The target was a DUF6916 domain-containing protein from Actinomycetota, or possibly one domain of it: MLDLGAATAADFLTHVGTAFARRDGTDLHLAAVTQHGPGAHREQFSLVFTTDADTLLPQGIQELSHPTLGDLALFLVPIGPGADGQHRYEAAFA

The starting design was a minibinder of 64 residues: SNFRDVPEEEVAELVRRILRERFGITSPAYVEYFTKLLRGEAEEAPQTRRIRETLQDFIIELLR

A model of the two together, with the target as the first chain:
Amino acid sequence: MLDLGAATAADFLTHVGTAFARRDGTDLHLAAVTQHGPGAHREQFSLVFTTDADTLLPQGIQELSHPTLGDLALFLVPIGPGADGQHRYEAAFA
Amino acid sequence: SNFRDVPEEEVAELVRRILRERFGITSPAYVEYFTKLLRGEAEEAPQTRRIRETLQDFIIELLR
């Protein structure tokens, strides 16, 4: 199980393009990892997830499962649809 | 939740300032979330714990 309090962008970069399963709905796909540089306590980076599902998830904690990374509880913020109308969500790490 | 006796708008302004200055975060969604979190009105995710701890420490010092 990945320790999200200590996670780095490197922990996620090799998993771009893979699905993170939701127990209550459709999968989210990791579309991007954006590195913002060093911060006061840790590396600052963001994950962007996408989904083709029609339903917009509310802002909040989503419980996800990934075959390599294990179970993850991430606070996700909807950031508006992409060019193809896919819903997009951001998880900020700082 | 040590900040229930502080007006929510004052907590939010301090959260906004610290998130911007210390973490580079300007999204109103995070300001709202952490403001509620510090007031005991939201659930904490492991990913956000260190940010919340830092906010608590700085806000306590700023309100002293």

The site consisted mostly of strands, where the target's I61, L74, F75, V77, A92 and F93 offered nonpolar contacts, with loop residues G5, H41, R42 and A94 nearby. From helix 2 of the binder, A29, Y30 and Y33 covered the area around target F75 and V77. From helix 3, Q47 hydrogen-bonded to the strand backbone, while R50 and T54 reached the loops. Binder F23 and I51 both met target A94, and binder E43 and A45 lay against target I61.

All structures and binding outcomes described here were computed, and none was measured. Each variant was made from the best design so far, called the template, and compared with it.

The first variant combined I25->V and I51->Y. In the binder, loop residue I25 had no lasting contact with the target, while I51 rested on target A94. The pair came out behind in the prediction, and the binder could not be placed with confidence. Tyrosine may have been too bulky for the space beside A94, but neither edit was tested alone.

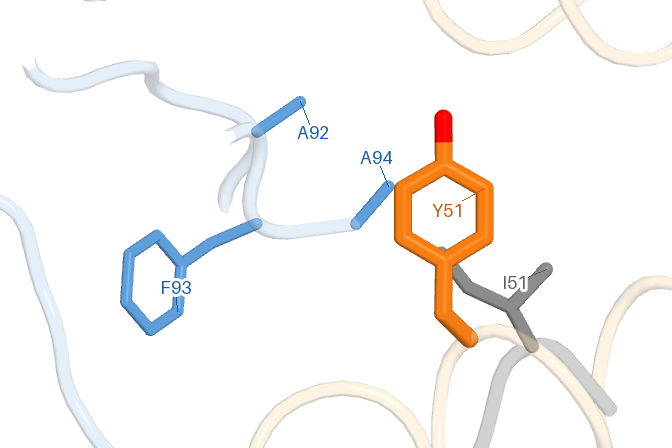
Binder edit I51->Y, with the old side chain in gray, the new one in orange and target residues A92, F93 and A94 in blue. In every panel, a dashed line is a polar contact in that particular model; only those that persist from model to model count as bonds in the text.

The edit A45->V enlarged a binder loop residue that touched target I61. Predicted binding was improved, and this variant became the template. Valine reached both I61 and A73 of the target, although binder Q47 stopped packing against target F75. The two added methyl groups probably covered nonpolar surface that alanine had left open.

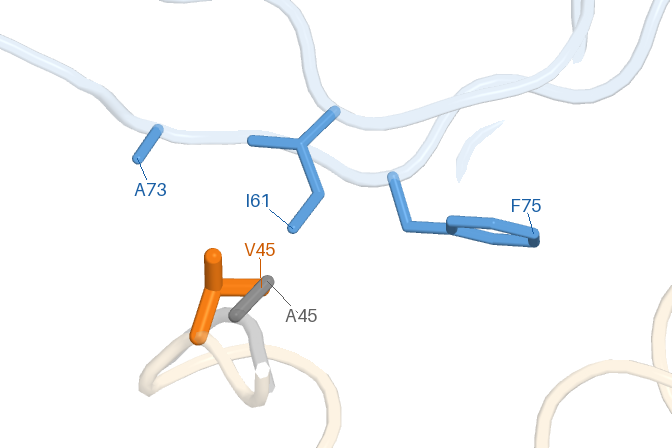
Binder edit A45->V beside target I61, A73 and F75.

In helix 3, R50->A removed an arginine that hydrogen-bonded to the backbone of target G5. Predicted binding was essentially unchanged, and the template kept its arginine. The alanine lay against target R42. The hydrogen bond may have been worth little, as is common where water competes for the same partners, or the new contact may have offset its loss.

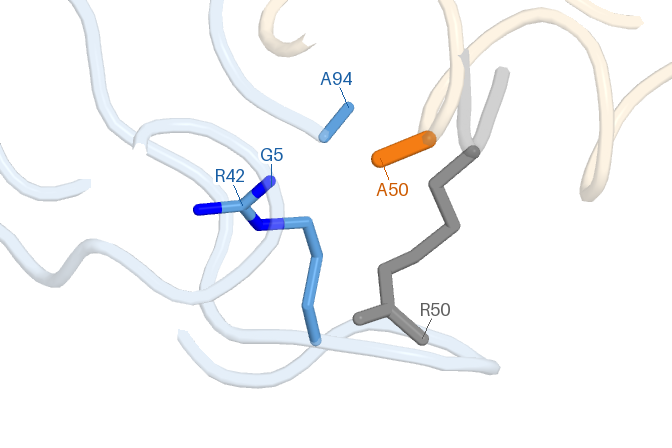
Binder edit R50->A with target G5, R42 and A94.

The edit V45->N put an amide in place of the valine that covered target I61 and A73. This variant fell behind the template in the prediction, with no reliable bound arrangement. Asparagine is close to valine in size, so polarity was the likelier problem: an amide pressed against hydrocarbon gives up water without finding new hydrogen-bond partners.

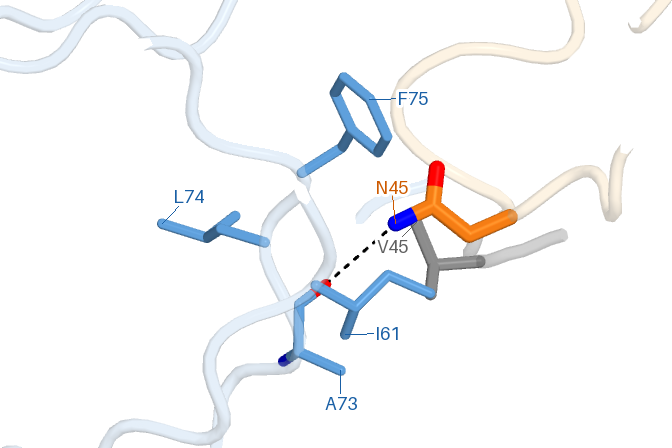
Binder edit V45->N near target I61, A73, L74 and F75.

With R50->M, the arginine bonded to the backbone of target G5 gave way to a long, uncharged side chain. The prediction put this variant about level with the template, and it was not kept. Methionine packed against target G5 and R42, and binder T48 settled onto target F75. As with alanine, the new packing seemed only to balance what was lost.

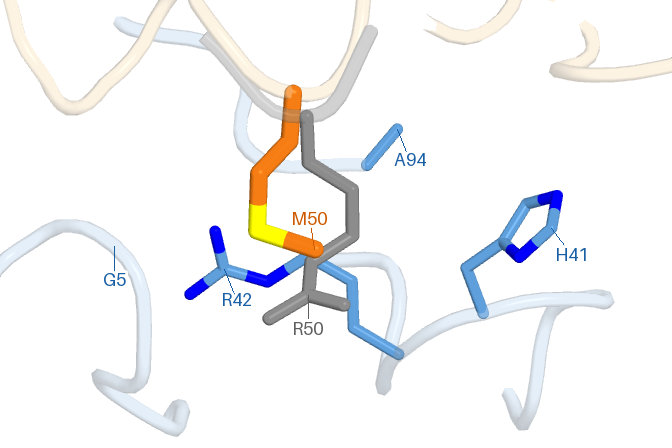
Binder edit R50->M among target G5, H41, R42 and A94.

The edit T48->V exchanged a hydroxyl for a methyl group at a helix 3 position that only grazed target F75. It came out ahead in the prediction and was carried forward. Valine made no persistent contact with the target, so the contacts did not explain the gain. Better packing within the binder was one possibility.

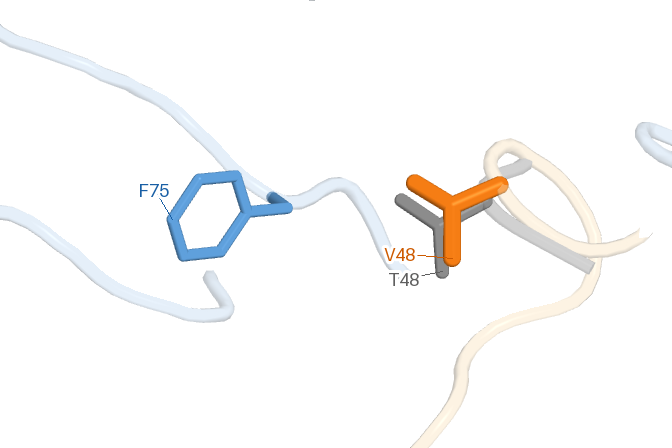
Binder edit T48->V and target F75.

Next door, Q47->L replaced a glutamine that lay against target L74 and F93 and hydrogen-bonded to the backbone of target F75 and A92. Predicted binding was greatly reduced, and no dependable placement of the binder emerged. A glutamine amide can both donate and accept hydrogen bonds, which suits exposed strand backbone. Leucine can do neither, and presumably left those backbone groups without a partner.

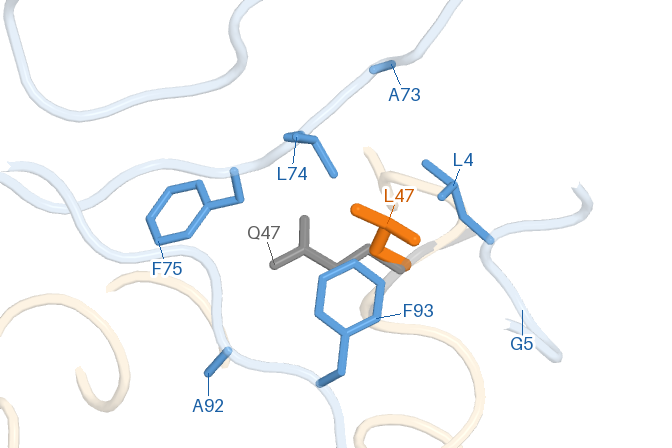
Binder edit Q47->L, laid onto the template's pose, with target residues including L74, F75, A92 and F93.

In the loop before helix 2, S27->L changed a serine that brushed target V77. The variant moved ahead in the prediction and became the template. Leucine lightly touched target V77, I79 and E90. Elsewhere, binder F23 gained a backbone hydrogen bond to target Q44, and binder Y30 switched its hydrogen bond from the backbone of target A92 to target E90. Since the leucine's own contacts were faint, the benefit may have come partly from these adjustments.

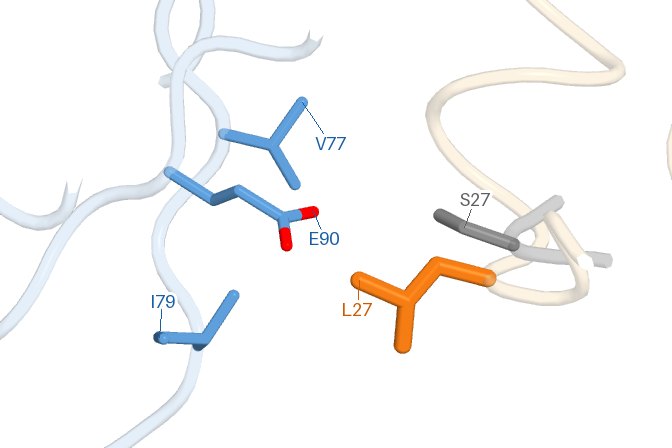
Binder edit S27->L beside target V77, I79 and E90.

The edits Y33->W and I51->N were made together, altering the binder residues that rested on target F75 and A94, respectively. This variant came out far behind in the prediction. The binder shifted, and neither new side chain held a contact with the target. Binder F23 also lost its bond to target Q44, and binder A29 left target V77. A larger ring at 33, a polar group at 51, or both could have disturbed the fit.

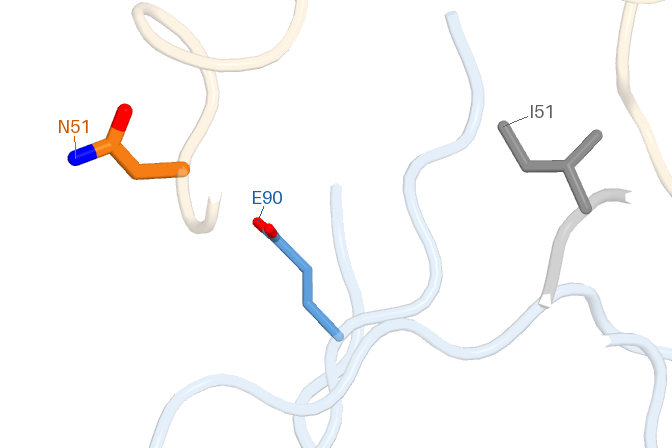
Binder edit I51->N, with the old binder laid onto the new pose and target E90 drawn.

The edit V45->F introduced an aromatic ring where valine, in this template, packed against target I61 alone. Predicted binding was sharply reduced, and the binder's position became uncertain. Together with the alanine and asparagine results, this suggested a nonpolar patch with limited room, which valine filled and phenylalanine overfilled.

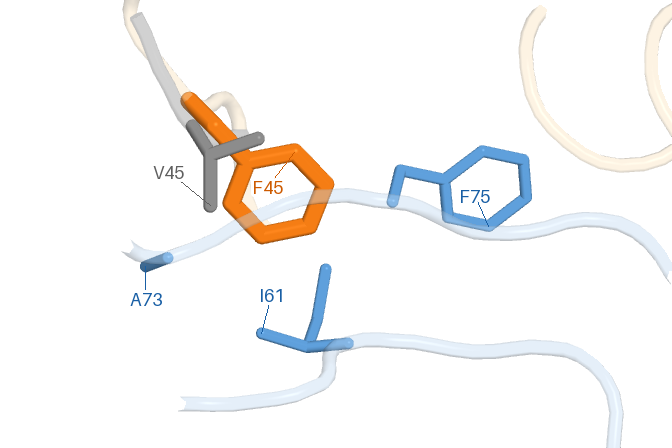
Binder edit V45->F next to target I61, A73 and F75.

Another variant paired Y30->F with I51->V. Binder Y30 lay across target F75, V77 and A92 and hydrogen-bonded to target E90, while binder I51 touched target A94. The prediction placed the pair far behind the template and gave no trustworthy complex. Only a hydroxyl and a methyl group had been removed. Losing the bond to E90, loosening the contact with A94, or the two together could have been responsible.

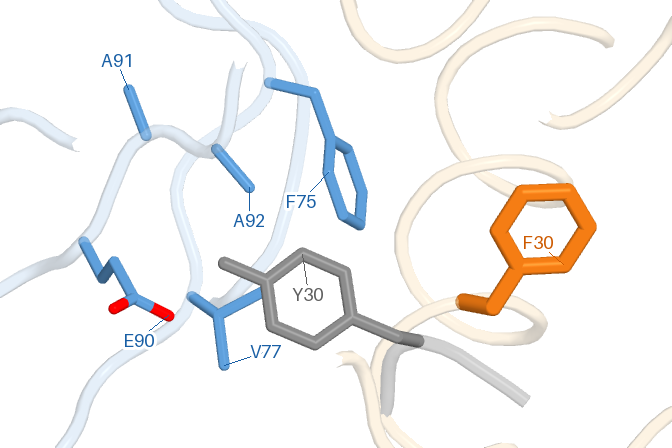
Binder edit Y30->F, laid onto the template's pose, with target F75, V77, E90, A91 and A92.

The single edit Y30->D replaced the same tyrosine, with its ring packing and its bond to target E90, by a short acidic side chain. Predicted binding was reduced. The aspartate sat close to the negative charge of E90. A backbone hydrogen bond to target Q44 passed from binder F23 to R22, and binder L27 packed onto target V77. These changes apparently could not make up for the missing ring and the likely repulsion.

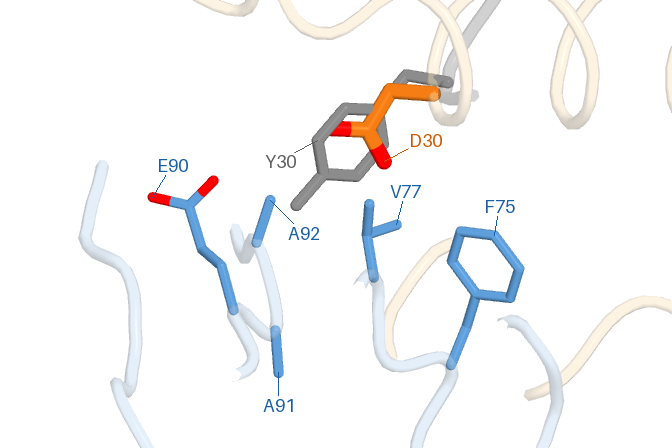
Binder edit Y30->D among target F75, V77, E90, A91 and A92.

In helix 1, I18->V shortened a residue that had no regular contact with the target. Predicted binding stayed about the same, and the edit was not adopted. Valine also stayed clear of the target, and the binder's fold presumably tolerated the smaller side chain.

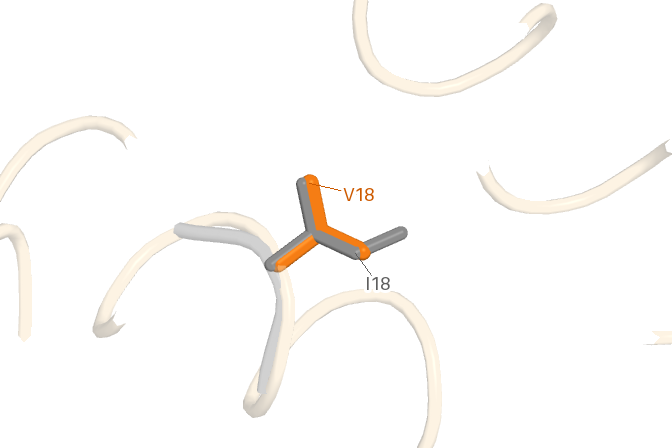
Binder edit I18->V, with no target residue near enough to be drawn.

The edit Y33->L put a branched aliphatic side chain in place of the helix 2 tyrosine that leaned on target F75. The variant dropped far behind in the prediction and had no well-defined binding position. Nonpolar character alone seemed insufficient here. The size and flat shape of tyrosine may have mattered, which would also fit the earlier tryptophan variant, though that one carried a second edit.

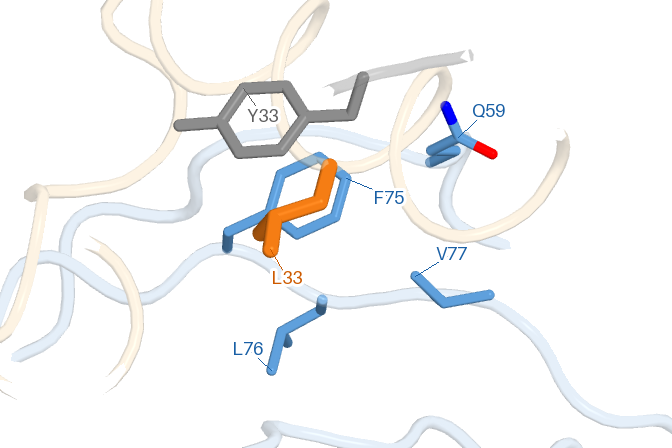
Binder edit Y33->L, laid onto the template's pose, with target Q59, F75, L76 and V77.

The edits A29->G and R50->L came as a pair. Binder A29 touched target V77. Binder R50 bonded to the backbone of target G5 and, in this template, lay against target H41 and R42, bringing two positive charges close together. Predicted binding was improved, and both edits entered the template. G29 made a backbone hydrogen bond to target Q59, L50 kept the packing on H41 and R42, and binder F23 lost its bond to target Q44. Glycine may have allowed a closer approach, and leucine may have relieved repulsion. However, removing that charge with alanine or methionine had made little difference in an earlier template, and neither edit could be credited alone.

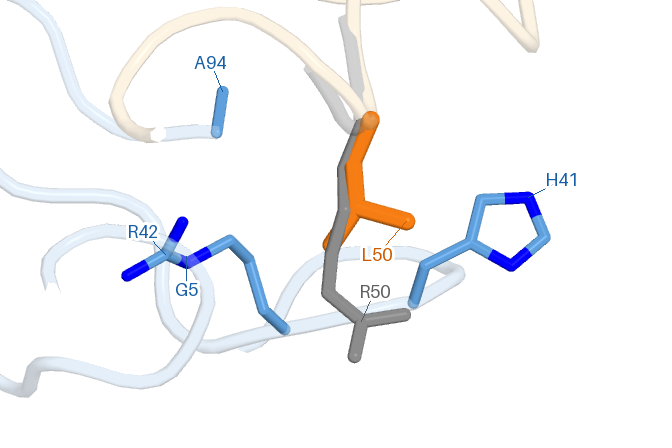
Binder edit R50->L with target G5, H41, R42 and A94.

With F23->Q, a polar side chain replaced the helix 1 ring that rested on target A94. This variant came out behind in the prediction. Glutamine found no stable contact with the target, and binder Q47 lost the packing on target F75 that it had by then regained. The phenylalanine probably helped seat the binder by covering A94 alongside binder I51.

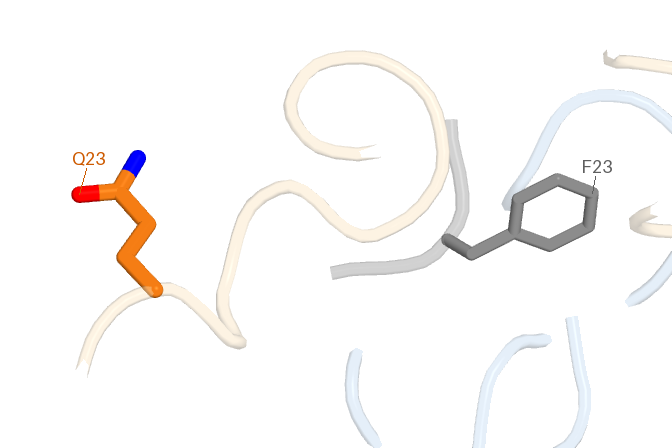
Binder edit F23->Q, with the old binder laid onto the new pose and no target residue close enough to draw.

The neighbouring edit R22->G removed a binder side chain at a position that only skimmed target Q44. Predicted binding was about unchanged, so the template stayed as it was. Glycine made the same marginal contact, suggesting that the arginine contributed little to the interface.

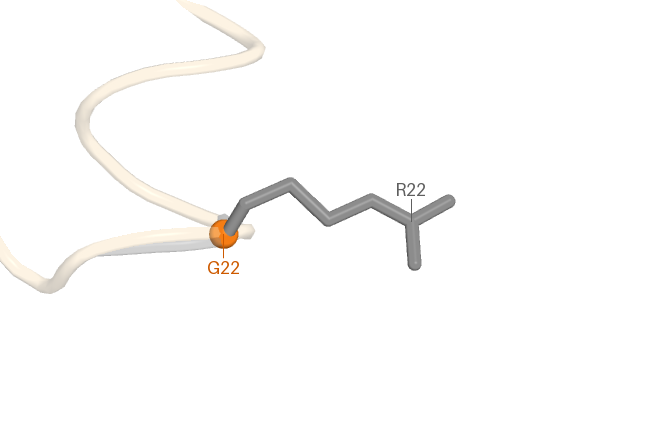
Binder edit R22->G, with no target residue within drawing distance.

The edit Q47->M substituted a flexible side chain of similar length for the glutamine that packed against target L74, F75 and F93 and bonded to the backbone of target F75 and A92. Predicted binding was greatly reduced. Methionine kept that packing and also reached target A91, but the hydrogen bonds were gone, and binder P46 no longer touched target L4. Read alongside the leucine variant, this pointed to the amide's hydrogen bonds as something nonpolar packing could not replace.

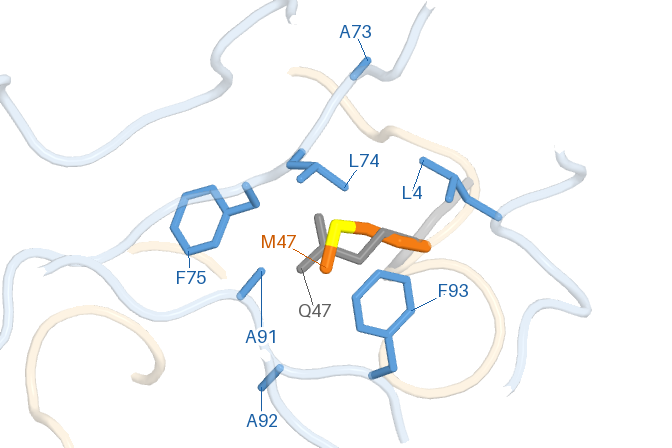
Binder edit Q47->M among target residues including L4, L74, F75, A91, A92 and F93.

The best design overall was the template formed by adding A29->G and R50->L to A45->V, T48->V and S27->L. It came out far ahead of the starting design in the prediction, with a confidently modelled interface.

Its sequence was: SNFRDVPEEEVAELVRRILRERFGITLPGYVEYFTKLLRGEAEEVPQVRLIRETLQDFIIELLR

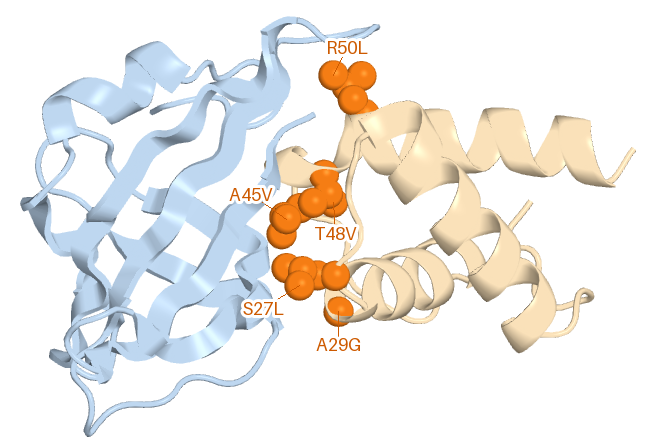
The whole final complex, with the target in pale blue, the binder in pale orange and the side chains that differ from the start as orange spheres.

Against this target, the predictions favored a closely fitted nonpolar interface around a glutamine at binder position 47, whose amide bonded to the backbone of target F75 and A92. They favored tyrosine at 33 against target F75, and tyrosine at 30 across target F75, V77 and A92, within hydrogen-bonding reach of target E90. Position 45 did best with a modest nonpolar side chain, valine, on target I61. Target A94 was best covered by binder F23 and I51, although position 51 was only ever changed alongside another. Leucine at 27 and valine at 48 helped predicted binding with little direct contact, and glycine at 29 with leucine at 50 helped as a pair.

The predictions disfavored nonpolar replacements for binder Q47, an acid at 30 beside target E90, leucine at 33, a polar amide at 23 or 45, and a bulky ring at 45. They were largely indifferent to trimming positions 18 and 22, and accepted several different side chains at 50.